Minibinder variants against cystatin-1

A tryptophan on a loop marked the binding site on cystatin-1 from the tick Ornithodoros moubata. The site also took in small hydrophobic side chains on neighboring strands and an N-terminal segment bearing a phenylalanine. Every structure and outcome here came from computation, not from measurement.

Target sequence: QRGFVGGWSQVDPKIRPDLLELAHFAVASQTAGLEYYHTVLELTKASQQVVAGVNYKLTLKVAPSKCKVSETVYSKELCQPQLNAAPKDCEAQLYVVPWRNTKEVTSFECN

Starting design, a helical minibinder of 75 residues: PSEYDKLLERISSAVEYLDNGNEEEFIKRVRELYKIAKEMGVSMEDFIDLVYYYMYEKGLNKEIKELDLEKILSQ

A model of the two together, with the target as the first chain:
Amino acid sequence: QRGFVGGWSQVDPKIRPDLLELAHFAVASQTAGLEYYHTVLELTKASQQVVAGVNYKLTLKVAPSKCKVSETVYSKELCQPQLNAAPKDCEAQLYVVPWRNTKEVTSFECN
Amino acid sequence: PSEYDKLLERISSAVEYLDNGNEEEFIKRVRELYKIAKEMGVSMEDFIDLVYYYMYEKGLNKEIKELDLEKILSQ
């Protein structure tokens, strides 16, 4: 139900390690046109909106990783960034209901 | 801030009672808040998920599985 929504509020990524996990989930889902998965260098900002579930807006620095999309399932532990890869800034939006095991990337945009 | 944001704040406050071990006060408060939420057009299912959010935020995952909020809010 999307007829009622809370406002957006900022959350501190440093006290929310679960949001870094969501950032990795988001980059793992974004494979169109890529030879190598991107990986998360930094989660720089996070905002949330309570909606009977939670919408998140995550600001990320990402870079190409060492893992080829065609050969590997994404793993934050294995898919380290390529040496000298130029970082780019992205914004991911997700809808998450942890107690129902639901998470979806609803938007992902990079500069 | 909306009337919805005010409802969220009150749900968060009610969950603090559960987090502090006062289940009776938590139940009393969520029943009162559900009446208000219903007047705003919030379904029981959506209201329960709002309560679950604040319980989850406090780490009350066992309570999410064990409390029958649907039964509690039905009477």

Trial 1. D5N/D46F replaced two binder aspartates. Asp5 in helix 1 had hydrogen-bonded to the backbone of target Gly7, and Asp46 in helix 3 had rested against target Phe4 and Ala52. The pair scored far below the starting design and was dropped. No reliable complex emerged, so a weakened hydrogen bond or crowding by the new ring remained only possible explanations.

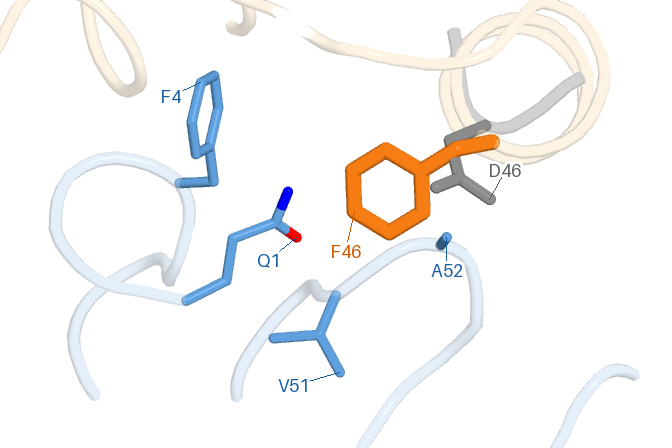
D46F is shown with the old side chain in gray, the new one in orange, and target Gln1, Phe4, Val51 and Ala52 in blue. These views use one predicted model apiece and draw its polar contacts as dashes; only those that persist from model to model count as bonds in the text.

Trial 2. Y56W changed a helix 3 tyrosine that lay against target Pro98 and Trp99. It was predicted to boost binding, and the variant became the running best. Binder Trp56 touched the same partners, and its larger ring probably covered their nonpolar surfaces more fully.

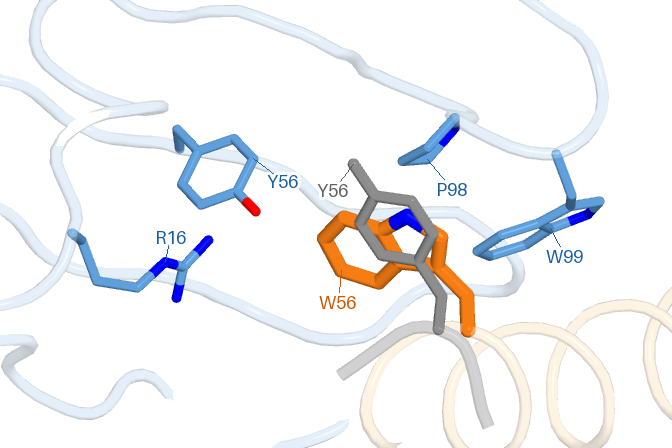
Y56W is shown with target Arg16, Tyr56, Pro98 and Trp99.

Trial 3. V42W/D49F altered binder Val42, a loop residue touching target Phe4, and Asp49 in helix 3. The aspartate had sat against target Ala52 and Trp99, hydrogen-bonded to that tryptophan and formed a salt bridge with target Arg100. Predicted binding diminished sharply. The binder could not be placed with confidence. Losing the carboxylate's polar partners was a plausible cause, though the bulkier loop may also have contributed.

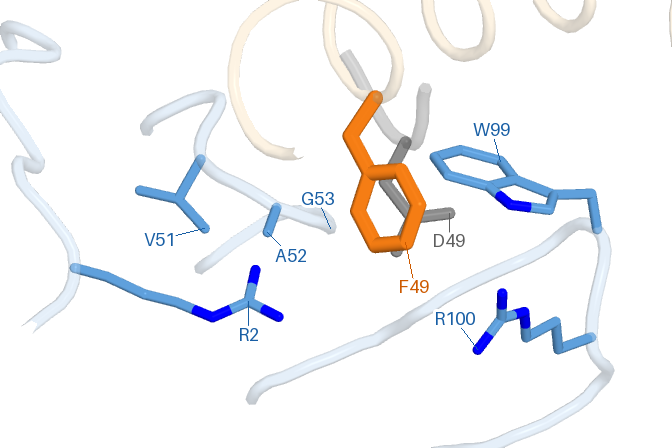
D49F appears among target residues including Arg2, Ala52, Trp99 and Arg100.

Trial 4. D49E/Y52F lengthened the same acid and removed the hydroxyl from binder Tyr52, which leaned on target Trp99 from helix 3. The variant scored slightly below the running best. Both new residues kept their predecessors' interactions, but binder Asp46 and Leu50 lost contact with target Ala52. The longer glutamate may have nudged the helix away, although its effect was not isolated.

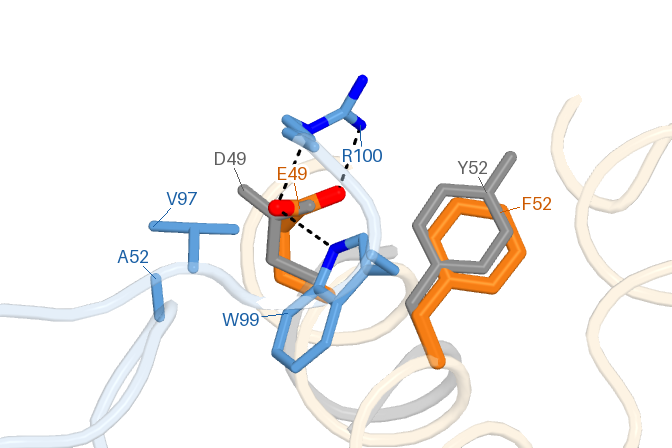
D49E/Y52F is shown beside target Ala52, Val97, Trp99 and Arg100.

Trial 5. Y4I/D49V put branched hydrophobic side chains at two binder positions. Tyr4 in helix 1 had lain along target Phe4, Val5 and Gly6, while Asp49 engaged target Ala52, Trp99 and Arg100. Together the changes were predicted to diminish binding greatly, and they yielded no dependable structure of the complex. As in trial 3, removal of the acid was a likely factor, but a second change again clouded the interpretation.

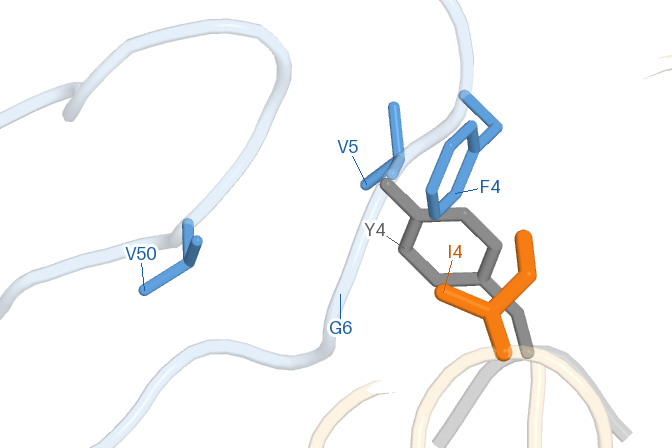
Y4I is drawn with target Phe4, Val5, Gly6 and Val50.

Trial 6. Y52R exchanged the binder tyrosine beside target Trp99 for arginine. This design scored below the running best. Arg52 still reached the tryptophan but brought its positive charge close to target Arg100. Repulsion probably explained why it fared worse than the variant carrying a neutral phenylalanine there.

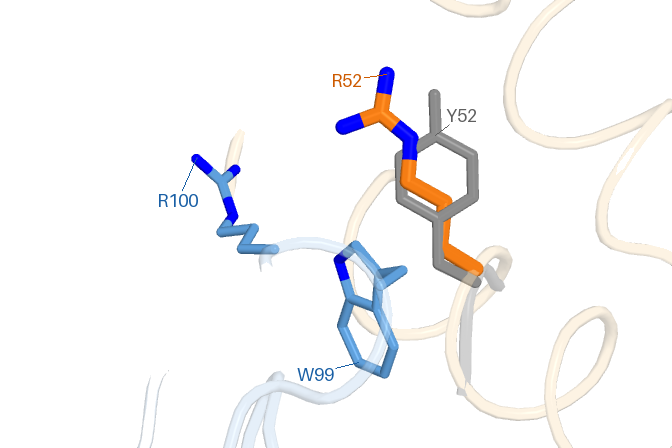
Y52R appears next to target Trp99 and Arg100.

Trial 7. M40Y/Y54F changed binder Met40 in helix 2, which had no consistent target contact, and Tyr54 in helix 3, which only grazed target Val50. The pair scored above the running best and was carried forward. Tyr40 now reached target Phe4, while binder Phe54 made no lasting contact. The added aromatic packing offered the simplest explanation, but neither change was tried alone.

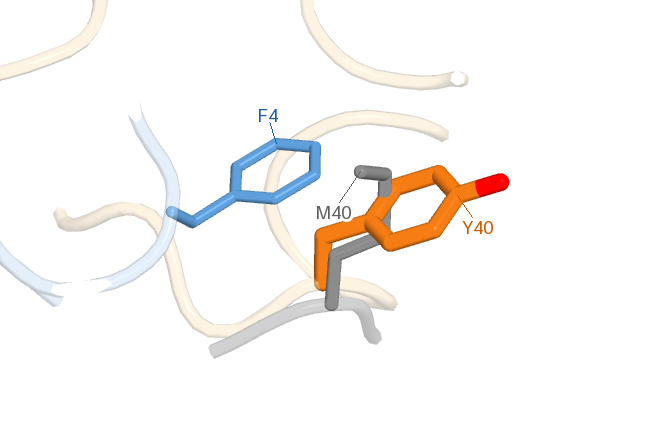
M40Y is shown with target Phe4.

Trial 8. F26L shrank a helix 2 residue that did not regularly touch the target. The change was predicted to diminish binding. Leu26 also stayed out of the interface, yet binder Tyr53 lost its hydrogen bond to target Gln48, and binder Ile64 parted from target Trp99. The phenylalanine may have supported the internal packing that positioned the helices.

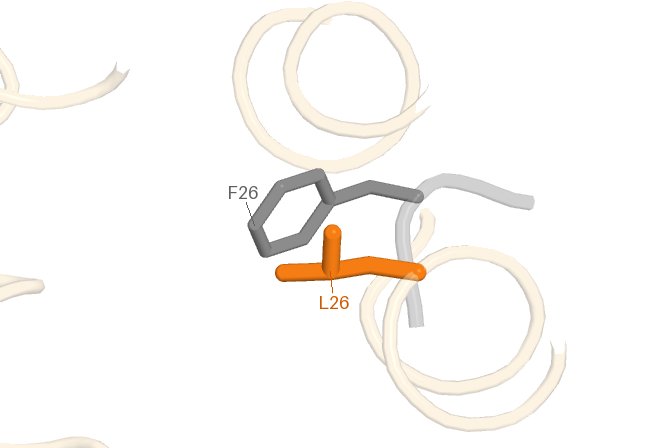
F26L is shown with no target residue near enough to draw.

Trial 9. Y4M/Y53W replaced two binder tyrosines. In the running best, Tyr4 lay along target Phe4, Val5 and Gly6 and also hydrogen-bonded to the backbone of target Val50. Tyr53 in helix 3 hydrogen-bonded to target Gln48 and touched Val50, Val54 and Trp99. The variant scored far below the running best. Met4 retained only target Phe4, and Trp53 kept its neighbors without the hydrogen bond. Target Phe4 traded binder Tyr40 and Val42 for Leu8, while binder Asp46 gained contact with target Arg2 and a hydrogen bond to the Gly3 backbone. These gains apparently could not offset the lost hydrogen bonds and packing.

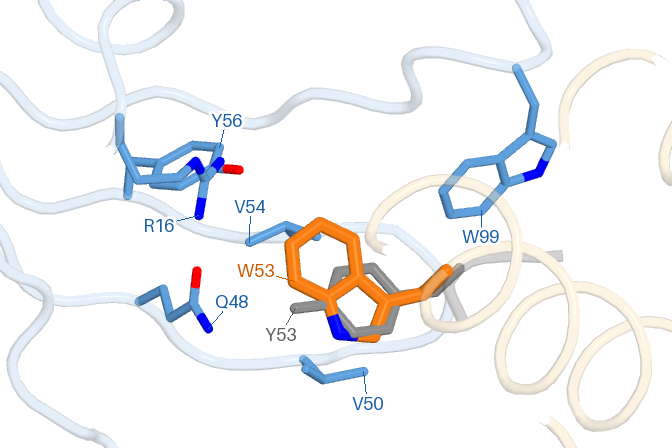
Y53W is drawn among target residues including Gln48, Val50, Val54 and Trp99.

Trial 10. L7Y enlarged a helix 1 leucine that only brushed target Phe4. This single change was predicted to diminish binding severely. With no trustworthy complex, contacts could not explain the result, though a tyrosine may simply have been too bulky for the space.

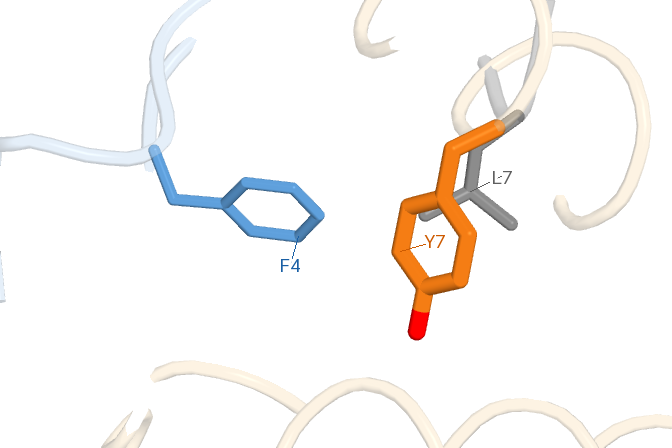
L7Y appears beside target Phe4.

Trial 11. Y4F/V42F removed the binder Tyr4 hydroxyl, the likely source of its hydrogen bond to the target Val50 backbone, and enlarged binder Val42 next to target Phe4. The result scored below the running best. Both new rings preserved the earlier packing, but that hydrogen bond disappeared, as did the one between binder Asp5 and target Gly7. This suggested that helix 1 needed polar links to the target backbone, although the loop change could have shared the blame.

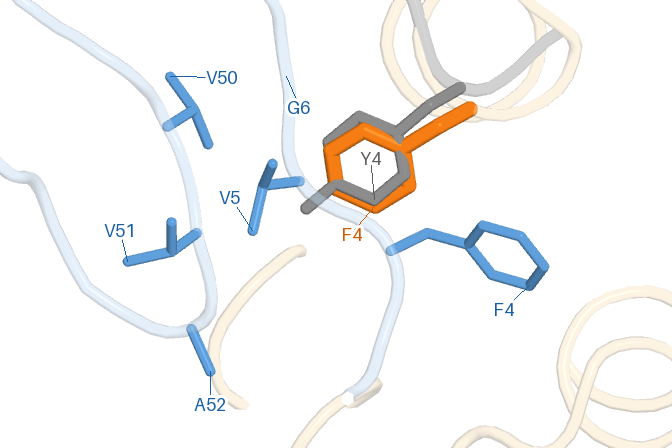
Y4F is shown with target residues including Phe4, Val5, Gly6 and Val50.

Trial 12. Y40L/G41Y changed binder Tyr40, which rested on target Phe4, and the adjacent loop residue Gly41, which scarcely met target Gln1. Binding was predicted to diminish. Leu40 still touched Phe4, and Tyr41 gained no firmer hold on Gln1. Binder Val42 lost target Phe4, and binder Tyr4 lost its hydrogen bond to target Val50. Replacing a flexible glycine may have reshaped the loop, or the smaller leucine may have supported its neighbors less well.

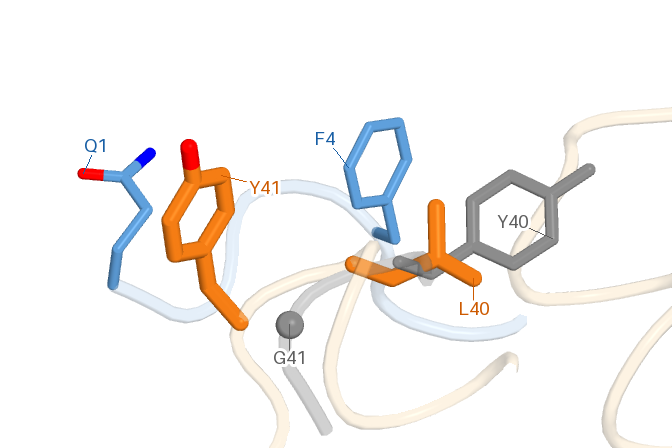
Y40L/G41Y is drawn with target Gln1 and Phe4.

Trial 13. S13E/D46E placed glutamates at binder Ser13, a helix 1 residue with no regular target partner, and Asp46, which by then touched only target Ala52. Scoring slightly above the running best, the variant took its place. Glu13 remained off the interface and Glu46 still met Ala52, so the contacts did not explain the small gain. Glutamate's greater tendency to form helices may have helped.

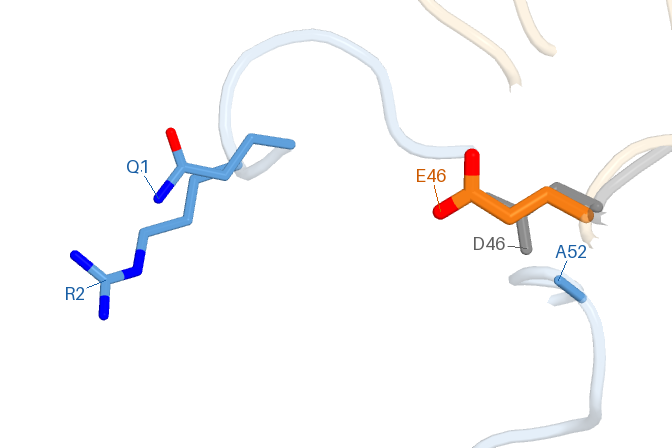
D46E appears with target Gln1, Arg2 and Ala52.

Trial 14. Y4N/Y53H substituted smaller polar residues for two binder tyrosines. Tyr4 had lain along target Phe4 through Gly6 and bonded to the Val50 backbone, while Tyr53 had bonded to target Gln48 and touched Val50, Val54 and Trp99. The pair was predicted to boost binding greatly and became the running best. Asn4 touched target Phe4 and hydrogen-bonded to the Val5 backbone, and His53 kept only target Val50 and Trp99. Binder Glu46 gained target Arg2 and a hydrogen bond to the Gly3 backbone, while target Phe4 left binder Leu7, Tyr40 and Val42 for Leu8. A similar rearrangement had accompanied the large loss in trial 9, so the difference may have lain in the short amide securing the target's N-terminal backbone.

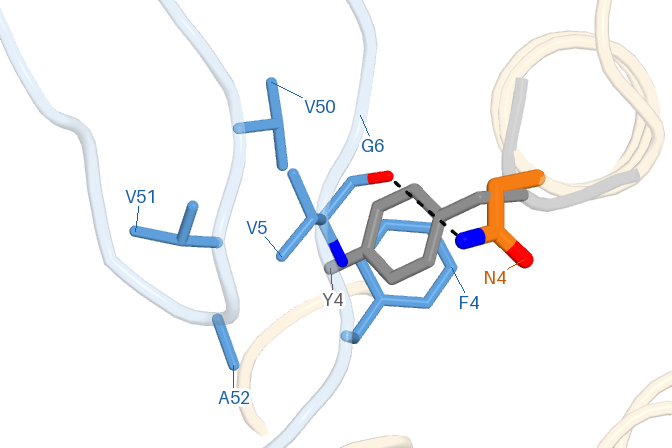
Y4N is shown among target residues including Phe4, Val5, Gly6 and Val50.

Trial 15. E46D/H53Y restored two of the binder's starting residues. Glu46 had touched target Arg2 and Ala52 and hydrogen-bonded to the backbone of Gly3 and Phe4, and His53 had rested on target Val50 and Trp99. The variant scored about level with the running best, which was retained. Asp46 kept only the Gly3 bond and the Ala52 contact, while Tyr53 regained target Val54 and the Gln48 bond. Binder Leu7 recovered target Phe4, and binder Leu50 lost target Ala52. Gains and losses may have cancelled, but the result pointed to Asn4 as the likelier source of the preceding boost.

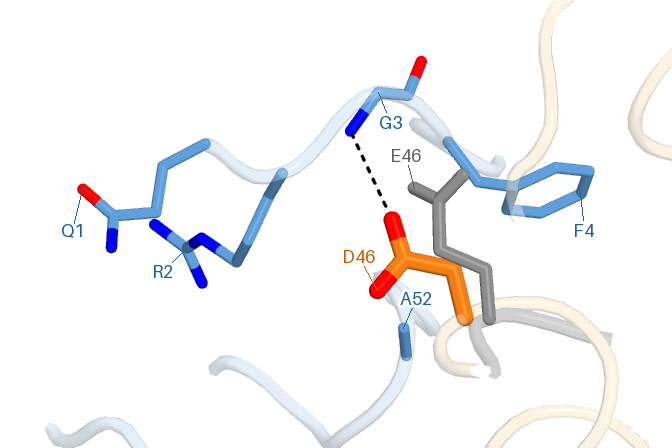
E46D is drawn with target Gln1, Arg2, Gly3, Phe4 and Ala52.

The best design overall was that of trial 14, which carried Y4N/S13E/M40Y/D46E/Y53H/Y54F/Y56W. It scored far above the start, and its interface was predicted with confidence.

Final sequence: PSENDKLLERISEAVEYLDNGNEEEFIKRVRELYKIAKEYGVSMEEFIDLVYHFMWEKGLNKEIKELDLEKILSQ

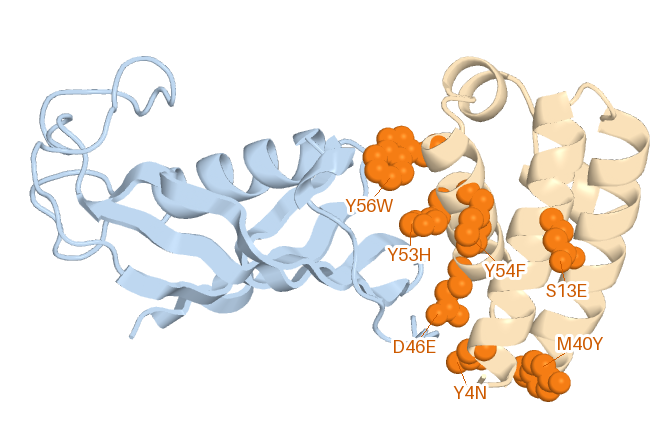
The whole final complex is shown with the target in pale blue, the binder in pale orange and the side chains that differ from the start as orange spheres.

The predictions favored a binder that surrounded target Trp99 and hydrogen-bonded to the target's N-terminal backbone. Around the tryptophan, they preferred binder Trp56, a neutral aromatic ring at position 52 and histidine or tyrosine at 53, with Ile64 adding contact from helix 4. They also favored an acid at binder position 49, where the final aspartate hydrogen-bonded to target Trp99 and paired with Arg2 and Arg100. Along the N-terminal segment, the favored set was binder Asn4, Asp5 and either acid at 46, while binder Leu8 and Leu50 covered the hydrophobic patch of target Phe4, Val50 and Ala52.

The predictions argued against a positive charge at binder position 52, tyrosine at 7 and trimming Phe26 to leucine. On the weaker evidence of paired changes, they also disfavored hydrophobic replacements at binder positions 4, 46 and 49, tryptophan at 53, and large rings in the loop at 41 and 42.